# Mutating an antibody against an HPr domain-containing protein

An arginine projects from a helix of the target, an HPr domain-containing protein from Oscillospiraceae. It shares the binding site with a loop bearing a tyrosine and a histidine, and with a hydrophobic patch of leucine and methionine.

Target sequence: MIQKTFTLHSQYGFHLRPAQVMVETMTPFASDIHIQTGNDSEADAKSLLGLMSLGLADRQSVQVEISGSDEAEAMSAMEQLFQTNFGE

The binder is an antibody Fv, with these starting heavy-chain and light-chain sequences: VH: QVQLVQSGAEVKKPGSSVKVSCKASGGTFVVLSISWVRQAPGQGLEYLGWIEALFDITKYNEKFKGRVTITADKSTSTAYMELSSLRSEDTAVYYCARDAVDEETLTILFYWGQGTMVTVSS VL: DVVMTQSPLSLPVTLGQPASISCRSSQSLVSGVGITFLYWFQQRPGQSPRRLIYKVSNRDSGVPDRFSGSGSGTDFTLKISRVEAEDVGVYYCMQDIQLIWTFGQGTKLEIK

Structure prediction before any mutation:
Amino acid sequence: MIQKTFTLHSQYGFHLRPAQVMVETMTPFASDIHIQTGNDSEADAKSLLGLMSLGLADRQSVQVEISGSDEAEAMSAMEQLFQTNFGE
Amino acid sequence: QVQLVQSGAEVKKPGSSVKVSCKASGGTFVVLSISWVRQAPGQGLEYLGWIEALFDITKYNEKFKGRVTITADKSTSTAYMELSSLRSEDTAVYYCARDAVDEETLTILFYWGQGTMVTVSS
Amino acid sequence: DVVMTQSPLSLPVTLGQPASISCRSSQSLVSGVGITFLYWFQQRPGQSPRRLIYKVSNRDSGVPDRFSGSGSGTDFTLKISRVEAEDVGVYYCMQDIQLIWTFGQGTKLEIK
Repeated sequence: MIQKTFTLHSQYGFHLRPAQVMVETMTPFASDIHIQTGNDSEADAKSLLGLMSLGLADRQSVQVEISGSDEAEAMSAMEQLFQTNFGE
Repeated sequence: QVQLVQSGAEVKKPGSSVKVSCKASGGTFVVLSISWVRQAPGQGLEYLGWIEALFDITKYNEKFKGRVTITADKSTSTAYMELSSLRSEDTAVYYCARDAVDEETLTILFYWGQGTMVTVSS
Repeated sequence: DVVMTQSPLSLPVTLGQPASISCRSSQSLVSGVGITFLYWFQQRPGQSPRRLIYKVSNRDSGVPDRFSGSGSGTDFTLKISRVEAEDVGVYYCMQDIQLIWTFGQGTKLEIK
């Protein structure tokens, strides 16, 4: 299990485009991947509806938790998503 | 089965405004991401702007800056596009298009409305 | 703005023959995450546009497999392996890499 905190840099918040990018990027990994906020809200990173329901805003900090056989690779991919602002 | 139903055709005078509606019917929508596109007679497709209704965030094509306003009413699954200060070159068919999440399959579906003819003439 | 340029603008084809439409963008459509934001739409006479292909090569639901998309970076192609009468219409490439859509000029496909 690996945990890391990220800051979202998205002018429009975590709207449909970045949510879809996360789901498409993370779905091939076998690991369980969870996005958590400071108010005990969480979503499966492979669930488009779950991610959209979090209402993540620009500059919001989120904690990502990854557990599984490919957790290192999944975290590396997650790091790249935040580093590139989900290609925005 | 999901359908996007737009309001009926309109004839407008130069300088006035038009407001076109786009209502989703059938199926279940959880997320509303609505885009507006127009097509002048015999011409190609031209983008007006977009709204993500979940966050009430809009982005407009700068060509239409100050003249276009896009809104949504989540309770009725209806989006609106208002174009002000109408000119004859605004005569076109106006389309809405939606990305929607299908609750059953959890996939992104893409739909177009039937189009709304807006004619601007004196 | 990202300019999309289609070629040819008019495409007469004999029924049953292949058709190919080229689209070029003024800048790369590959995002920082490796996803390419290139789409193809079909507009049959008198109808609303319909998405055929999303993200370069993925067919939308209900799109026949005679339609295929390919390409990378700035150069993209839509192919129809055997043109049918129902394929008559205008075909547009489109990009949304920065959320504002821009379309190619359109390619009018006709049966000659």

All structures and binding outcomes described here are computed predictions, not laboratory measurements. Residues are numbered sequentially along each chain, and each trial is compared with the baseline, the best design up to that point.

## Trial 1: heavy-chain isoleucine 108 to valine

Q: This variant and the baseline are predicted to bind about equally. True or false?

A: True, about equally. In CDR-H3, Ile108 rests against the target's Gln20 and Leu48, while the shorter valine only grazes them. Close packing here seems to add little, and the baseline keeps isoleucine.

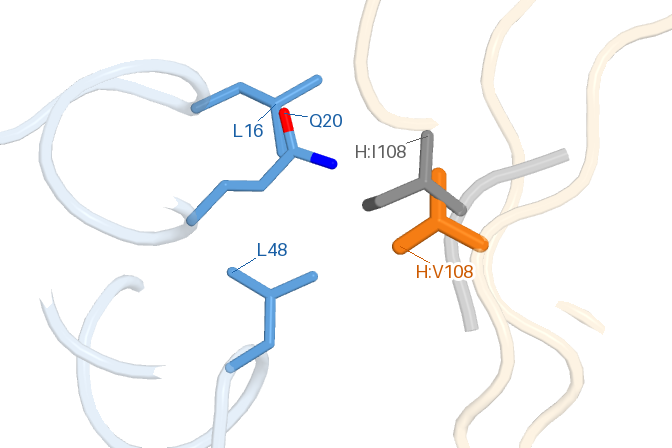
Heavy-chain isoleucine 108 to valine, with the old side chain gray, the new one orange, and target Leu16, Gln20 and Leu48 blue. Here and below, any dashes link polar atoms that lie close in one sampled model; the description keeps to bonds found in a majority of the models.

## Trial 2: heavy-chain glutamate 52 to valine

Q: Before this mutation goes on the order sheet, is it expected to hurt binding?

A: Yes, predicted binding suffers. Glu52 in CDR-H2 lies against the target's His15, and with valine the complex cannot be modelled with confidence. A carboxylate may suit the polar histidine ring better than a small hydrocarbon does. Glutamate stays.

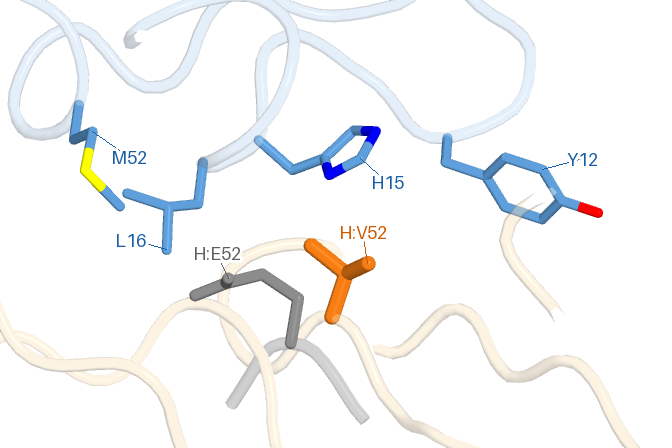
Heavy-chain glutamate 52 to valine, with target Tyr12, His15, Leu16 and Met52.

## Trial 3: heavy-chain glutamate 52 to isoleucine

Q: What is the verdict for predicted binding: a help, a hindrance or neither?

A: A hindrance. Isoleucine offers the target's His15 more hydrocarbon than valine does, yet again no reliable arrangement emerges. The position probably needs glutamate's chemistry more than hydrophobic bulk, and the baseline is unchanged.

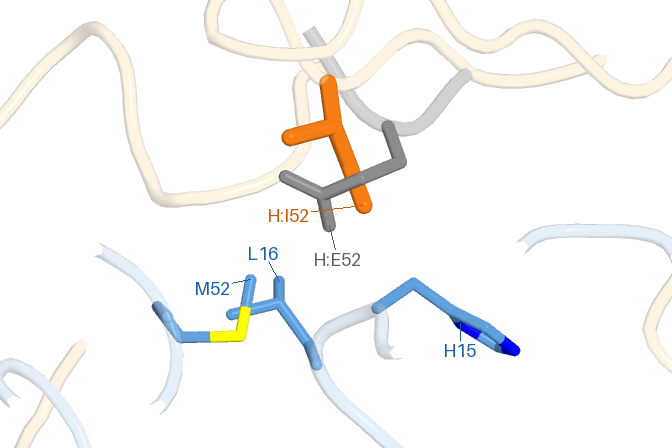
Heavy-chain glutamate 52 to isoleucine, with target His15, Leu16 and Met52.

## Trial 4: light-chain leucine 99 to arginine

Q: How does this mutation rate for predicted binding?

A: Harmful, most likely, and by a large margin. Leu99 in CDR-L3 nestles against the target's Tyr12, His15 and Arg17. The variant's placement is too uncertain to reveal new contacts, but a long, positive side chain could crowd this spot and repel Arg17. Leucine is kept.

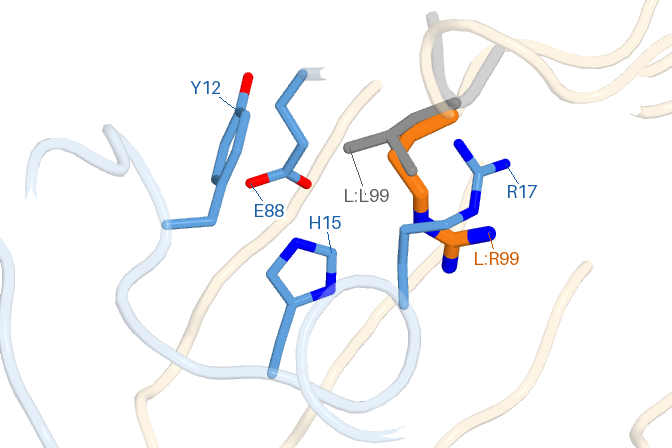
Light-chain leucine 99 to arginine, overlaid on the baseline's pose, with target Tyr12, His15, Arg17 and Glu88.

## Trial 5: heavy-chain leucine 106 to asparagine

Q: Would this mutation tighten or loosen the modelled grip on the target?

A: Tighten it. Leu106 in CDR-H3 has no consistent partner, whereas asparagine hydrogen-bonds to the backbone of the target's Lys46 and Leu48. Its small amide seems to anchor the loop to polar groups that leucine cannot use.

Elsewhere, heavy-chain Trp50 picks up target Tyr12, heavy-chain Phe55 reaches target Leu56, and heavy-chain Leu54 shifts from target Met52 to Gly55. Asn106 joins the baseline.

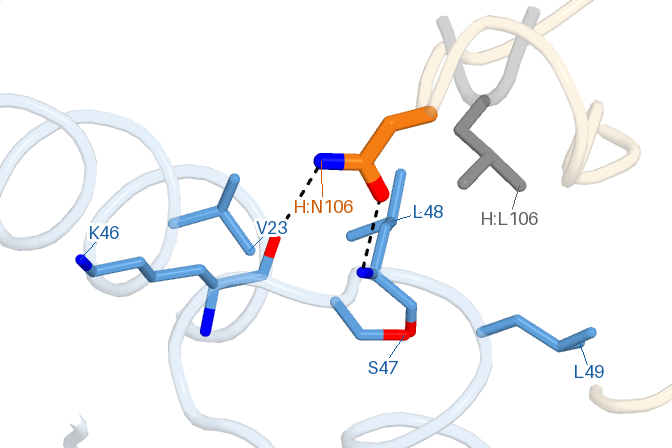
Heavy-chain leucine 106 to asparagine, with target Val23, Lys46, Ser47, Leu48 and Leu49.

## Trial 6: heavy-chain threonine 107 to tryptophan

Q: Gain, loss or no change in computed binding?

A: Loss. Thr107 in CDR-H3 brushes the target's Leu48, and tryptophan finds no lasting contact. Heavy-chain Glu52 gains hydrogen bonds to target His15 and the Leu16 backbone, but heavy-chain Trp50 loses target Tyr12 and His15, and heavy-chain Leu54 loses target Gly55. The bulky ring may disturb the fit while contributing nothing itself. Threonine stays.

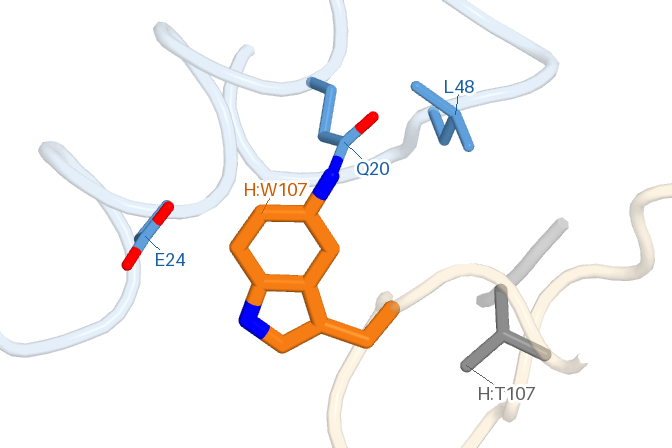
Heavy-chain threonine 107 to tryptophan, with target Gln20, Glu24 and Leu48.

## Trial 7: light-chain phenylalanine 37 to tyrosine

Q: This variant matches the baseline in predicted binding. True or false?

A: False; the variant is predicted to bind better. Either ring at this CDR-L1 position lies against the target's Arg17. Heavy-chain Phe55 gains packing with target Phe14 and His15, while heavy-chain Trp50 loses target Tyr12 and His15, and heavy-chain Leu54 loses target Gly55.

Tyrosine's hydroxyl may suit the charged neighbor, but no new hydrogen bond appears, so the contacts leave the cause open. Tyr37 is carried forward.

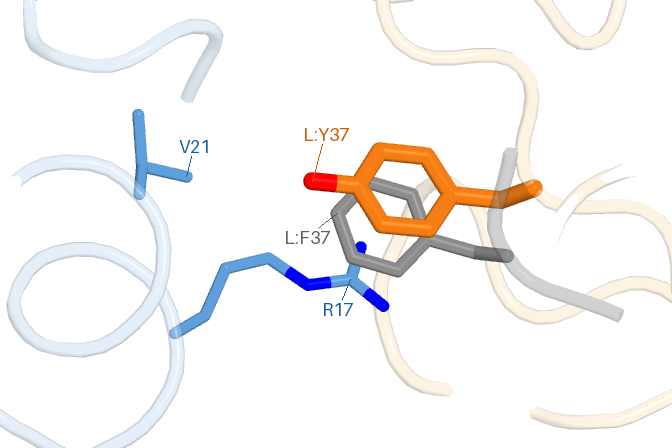
Light-chain phenylalanine 37 to tyrosine, with target Arg17 and Val21.

## Trial 8: heavy-chain phenylalanine 55 to leucine

Q: Should someone ordering this variant expect binding to suffer?

A: No, the prediction is essentially neutral. Phe55 in CDR-H2 touches the target's Phe14, His15 and Met52. Leucine keeps His15 and trades the others for target Gly13 and Gly55, suggesting that an aromatic ring is optional. The baseline retains phenylalanine.

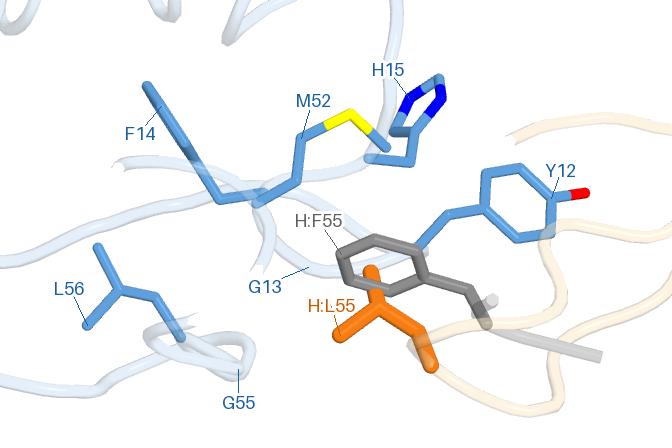
Heavy-chain phenylalanine 55 to leucine, with target residues including Gly13, Phe14, His15, Met52 and Gly55.

## Trial 9: heavy-chain leucine 54 to tyrosine

Q: Is this a help, a hindrance or neither for modelled binding?

A: Neither, really. Leu54 in CDR-H2 skims the target's Met52, while tyrosine settles against both Met52 and Ser53. The larger ring's extra contact brings no clear advantage, so leucine stays.

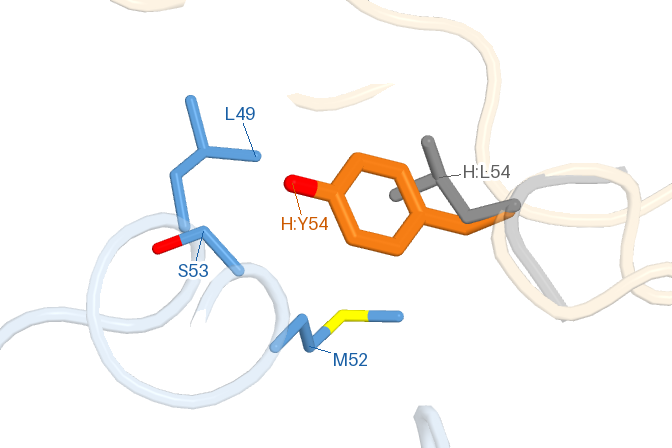
Heavy-chain leucine 54 to tyrosine, with target Leu49, Met52 and Ser53.

## Trial 10: heavy-chain glutamate 103 to tryptophan

Q: How would you rate this mutation's expected effect on binding?

A: Neutral, most likely. At this CDR-H3 position, glutamate and tryptophan both lean on the target's Leu49. A hydrophobic ring might seem the better match for leucine, but it reaches no additional partner. Glu103 remains.

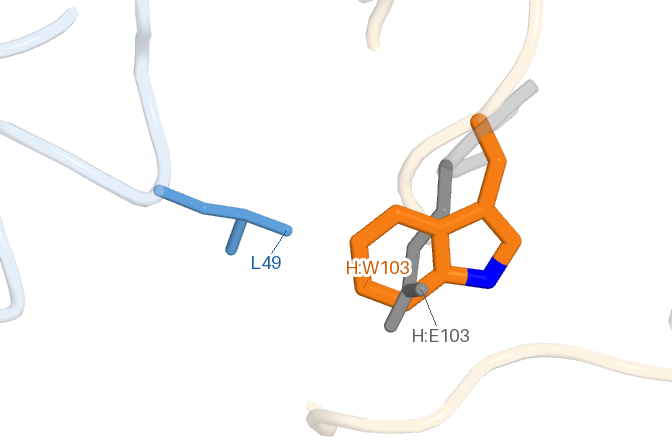
Heavy-chain glutamate 103 to tryptophan, with target Leu49.

## Trial 11: heavy-chain phenylalanine 55 to glycine

Q: Would the predicted grip tighten or loosen?

A: Neither, likely. Glycine gives up the ring's contacts with the target's Phe14, His15 and Met52 and makes no stable ones of its own. Together with the leucine result, this suggests that the side chain contributes little despite touching the target. The baseline is unchanged.

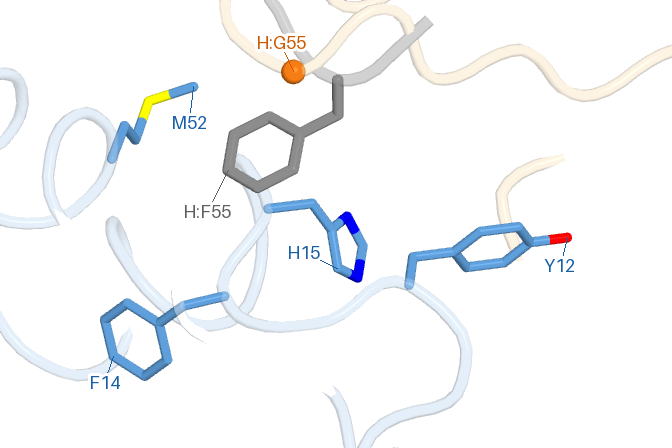
Heavy-chain phenylalanine 55 to glycine, with target Tyr12, Phe14, His15 and Met52.

## Trial 12: heavy-chain glutamate 52 to glutamine

Q: Does predicted binding show a gain, a loss or no change?

A: A loss. In this baseline, Glu52 sits against the target's His15 and Leu16, hydrogen-bonding to the histidine and the leucine's backbone. Glutamine keeps only the His15 packing.

Because glutamine is nearly the same size, the result points to the carboxylate, a charged and stronger hydrogen-bond acceptor. That reading also fits valine and isoleucine. Glutamate is kept.

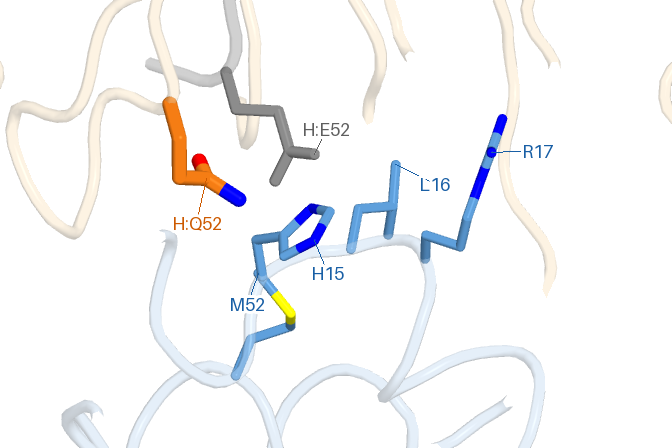
Heavy-chain glutamate 52 to glutamine, with target His15, Leu16, Arg17 and Met52.

## Trial 13: heavy-chain phenylalanine 55 to tyrosine

Q: Computed binding is about equal for this variant and the baseline. True or false?

A: True. Tyrosine preserves packing with the target's Phe14, His15 and Met52, adds Gly55, and hydrogen-bonds to the backbone of Phe14 and Met52. Those bonds may merely repay the cost of taking the hydroxyl out of water. As with leucine and glycine, the position appears tolerant, and phenylalanine stays.

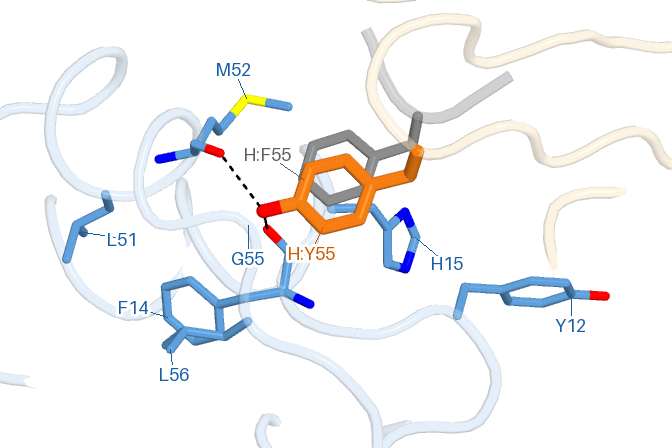
Heavy-chain phenylalanine 55 to tyrosine, with target residues including Phe14, His15, Met52 and Gly55.

## Trial 14: heavy-chain isoleucine 57 to valine

Q: Before this variant is ordered, does the mutation hurt predicted binding?

A: No, it actually helps. Ile57 in CDR-H2 contacts the target's Tyr12 and His15. Valine keeps only Tyr12, but heavy-chain Trp50 now meets both. Heavy-chain Val31 also gains target Met52, as heavy-chain Leu32 loses target Leu16 and Met52. The smaller side chain may let its neighbors settle more favorably. Val57 enters the baseline.

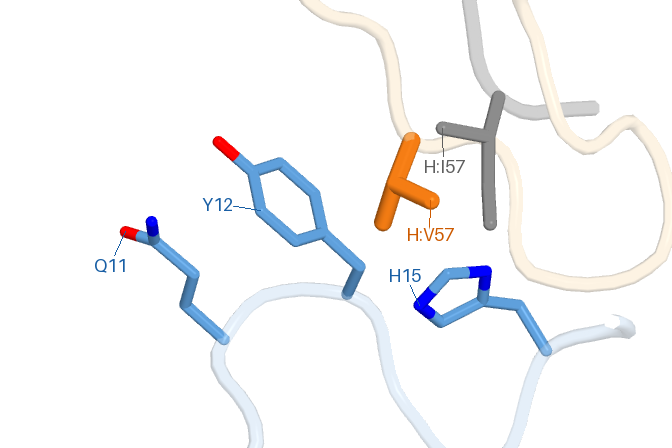
Heavy-chain isoleucine 57 to valine, with target Gln11, Tyr12 and His15.

## Trial 15: heavy-chain serine 33 to aspartate

Q: What is your verdict on computed binding: help, hindrance or neither?

A: A hindrance. Both residues at this CDR-H1 position scarcely reach the target's Leu16. Although some packing is gained elsewhere, heavy-chain Glu52 loses its hydrogen bond to the Leu16 backbone, and light-chain Val33 loses target Val21. A negative charge may be unwelcome beside the leucine, or may displace Glu52. Serine stays.

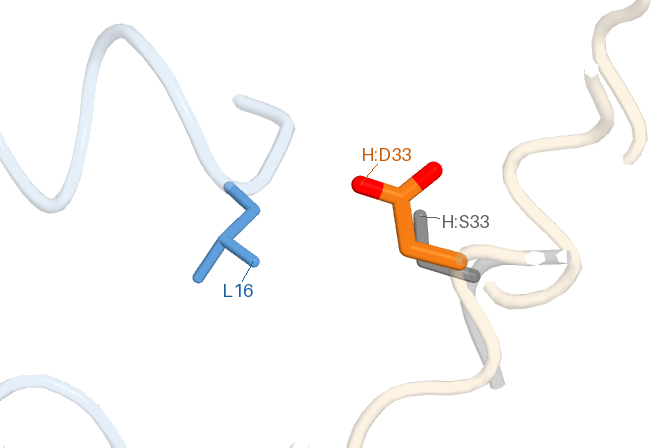
Heavy-chain serine 33 to aspartate, with target Leu16.

## Trial 16: light-chain aspartate 96 to glutamate

Q: What rating does this mutation earn for predicted binding?

A: Very harmful, most likely. Asp96 in CDR-L3 makes a salt bridge and a backbone hydrogen bond with the target's Arg17, and glutamate keeps both. Heavy-chain Val31 loses target Met52, which hardly explains so large a drop. The longer side chain may strain the fit around the arginine. Aspartate is retained.

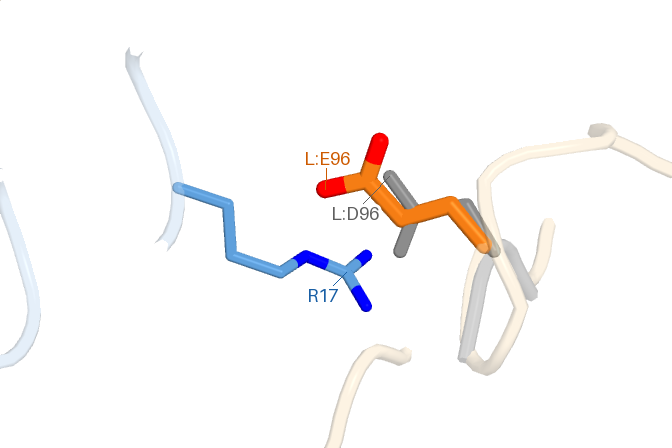
Light-chain aspartate 96 to glutamate, with target Arg17.

## The resulting design

The best design combines heavy-chain leucine 106 to asparagine, light-chain phenylalanine 37 to tyrosine, and heavy-chain isoleucine 57 to valine. It is predicted to bind far better than the start, and its interface is modelled with confidence.

Final sequences: VH: QVQLVQSGAEVKKPGSSVKVSCKASGGTFVVLSISWVRQAPGQGLEYLGWIEALFDVTKYNEKFKGRVTITADKSTSTAYMELSSLRSEDTAVYYCARDAVDEETNTILFYWGQGTMVTVSS VL: DVVMTQSPLSLPVTLGQPASISCRSSQSLVSGVGITYLYWFQQRPGQSPRRLIYKVSNRDSGVPDRFSGSGSGTDFTLKISRVEAEDVGVYYCMQDIQLIWTFGQGTKLEIK

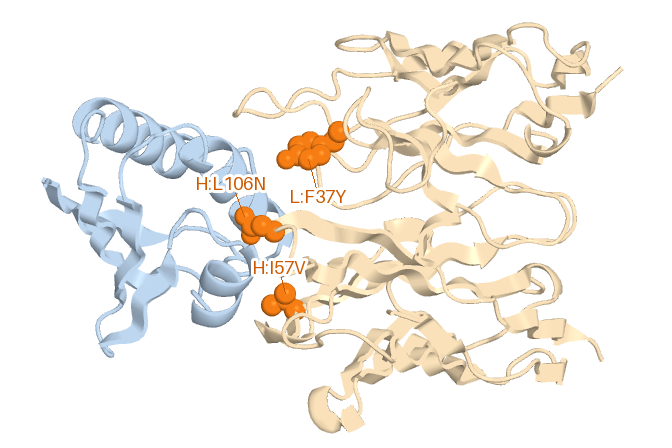
The whole final complex, with the target pale blue, the binder pale orange, and side chains that differ from the start as orange spheres.

## What this target wants from a binder

Around the target's Arg17, the predictions favor a short acid at light-chain 96, leucine at light-chain 99, and tyrosine over phenylalanine at light-chain 37. At target His15 and Leu16, they favor a carboxylate from heavy-chain Glu52. Compact heavy-chain Val57 suits target Tyr12, and the amide of heavy-chain Asn106 suits the backbone of target Lys46 and Leu48.

Heavy-chain positions 54, 55, 103 and 108 tolerate the replacements tried, and added contact there brings no clear predicted gain. The predictions argue against replacing heavy-chain Glu52 with an uncharged residue, putting an acid at heavy-chain 33, or placing a bulky ring at heavy-chain 107. They argue most strongly against arginine at light-chain 99 and a longer acid at light-chain 96, both beside the target's Arg17.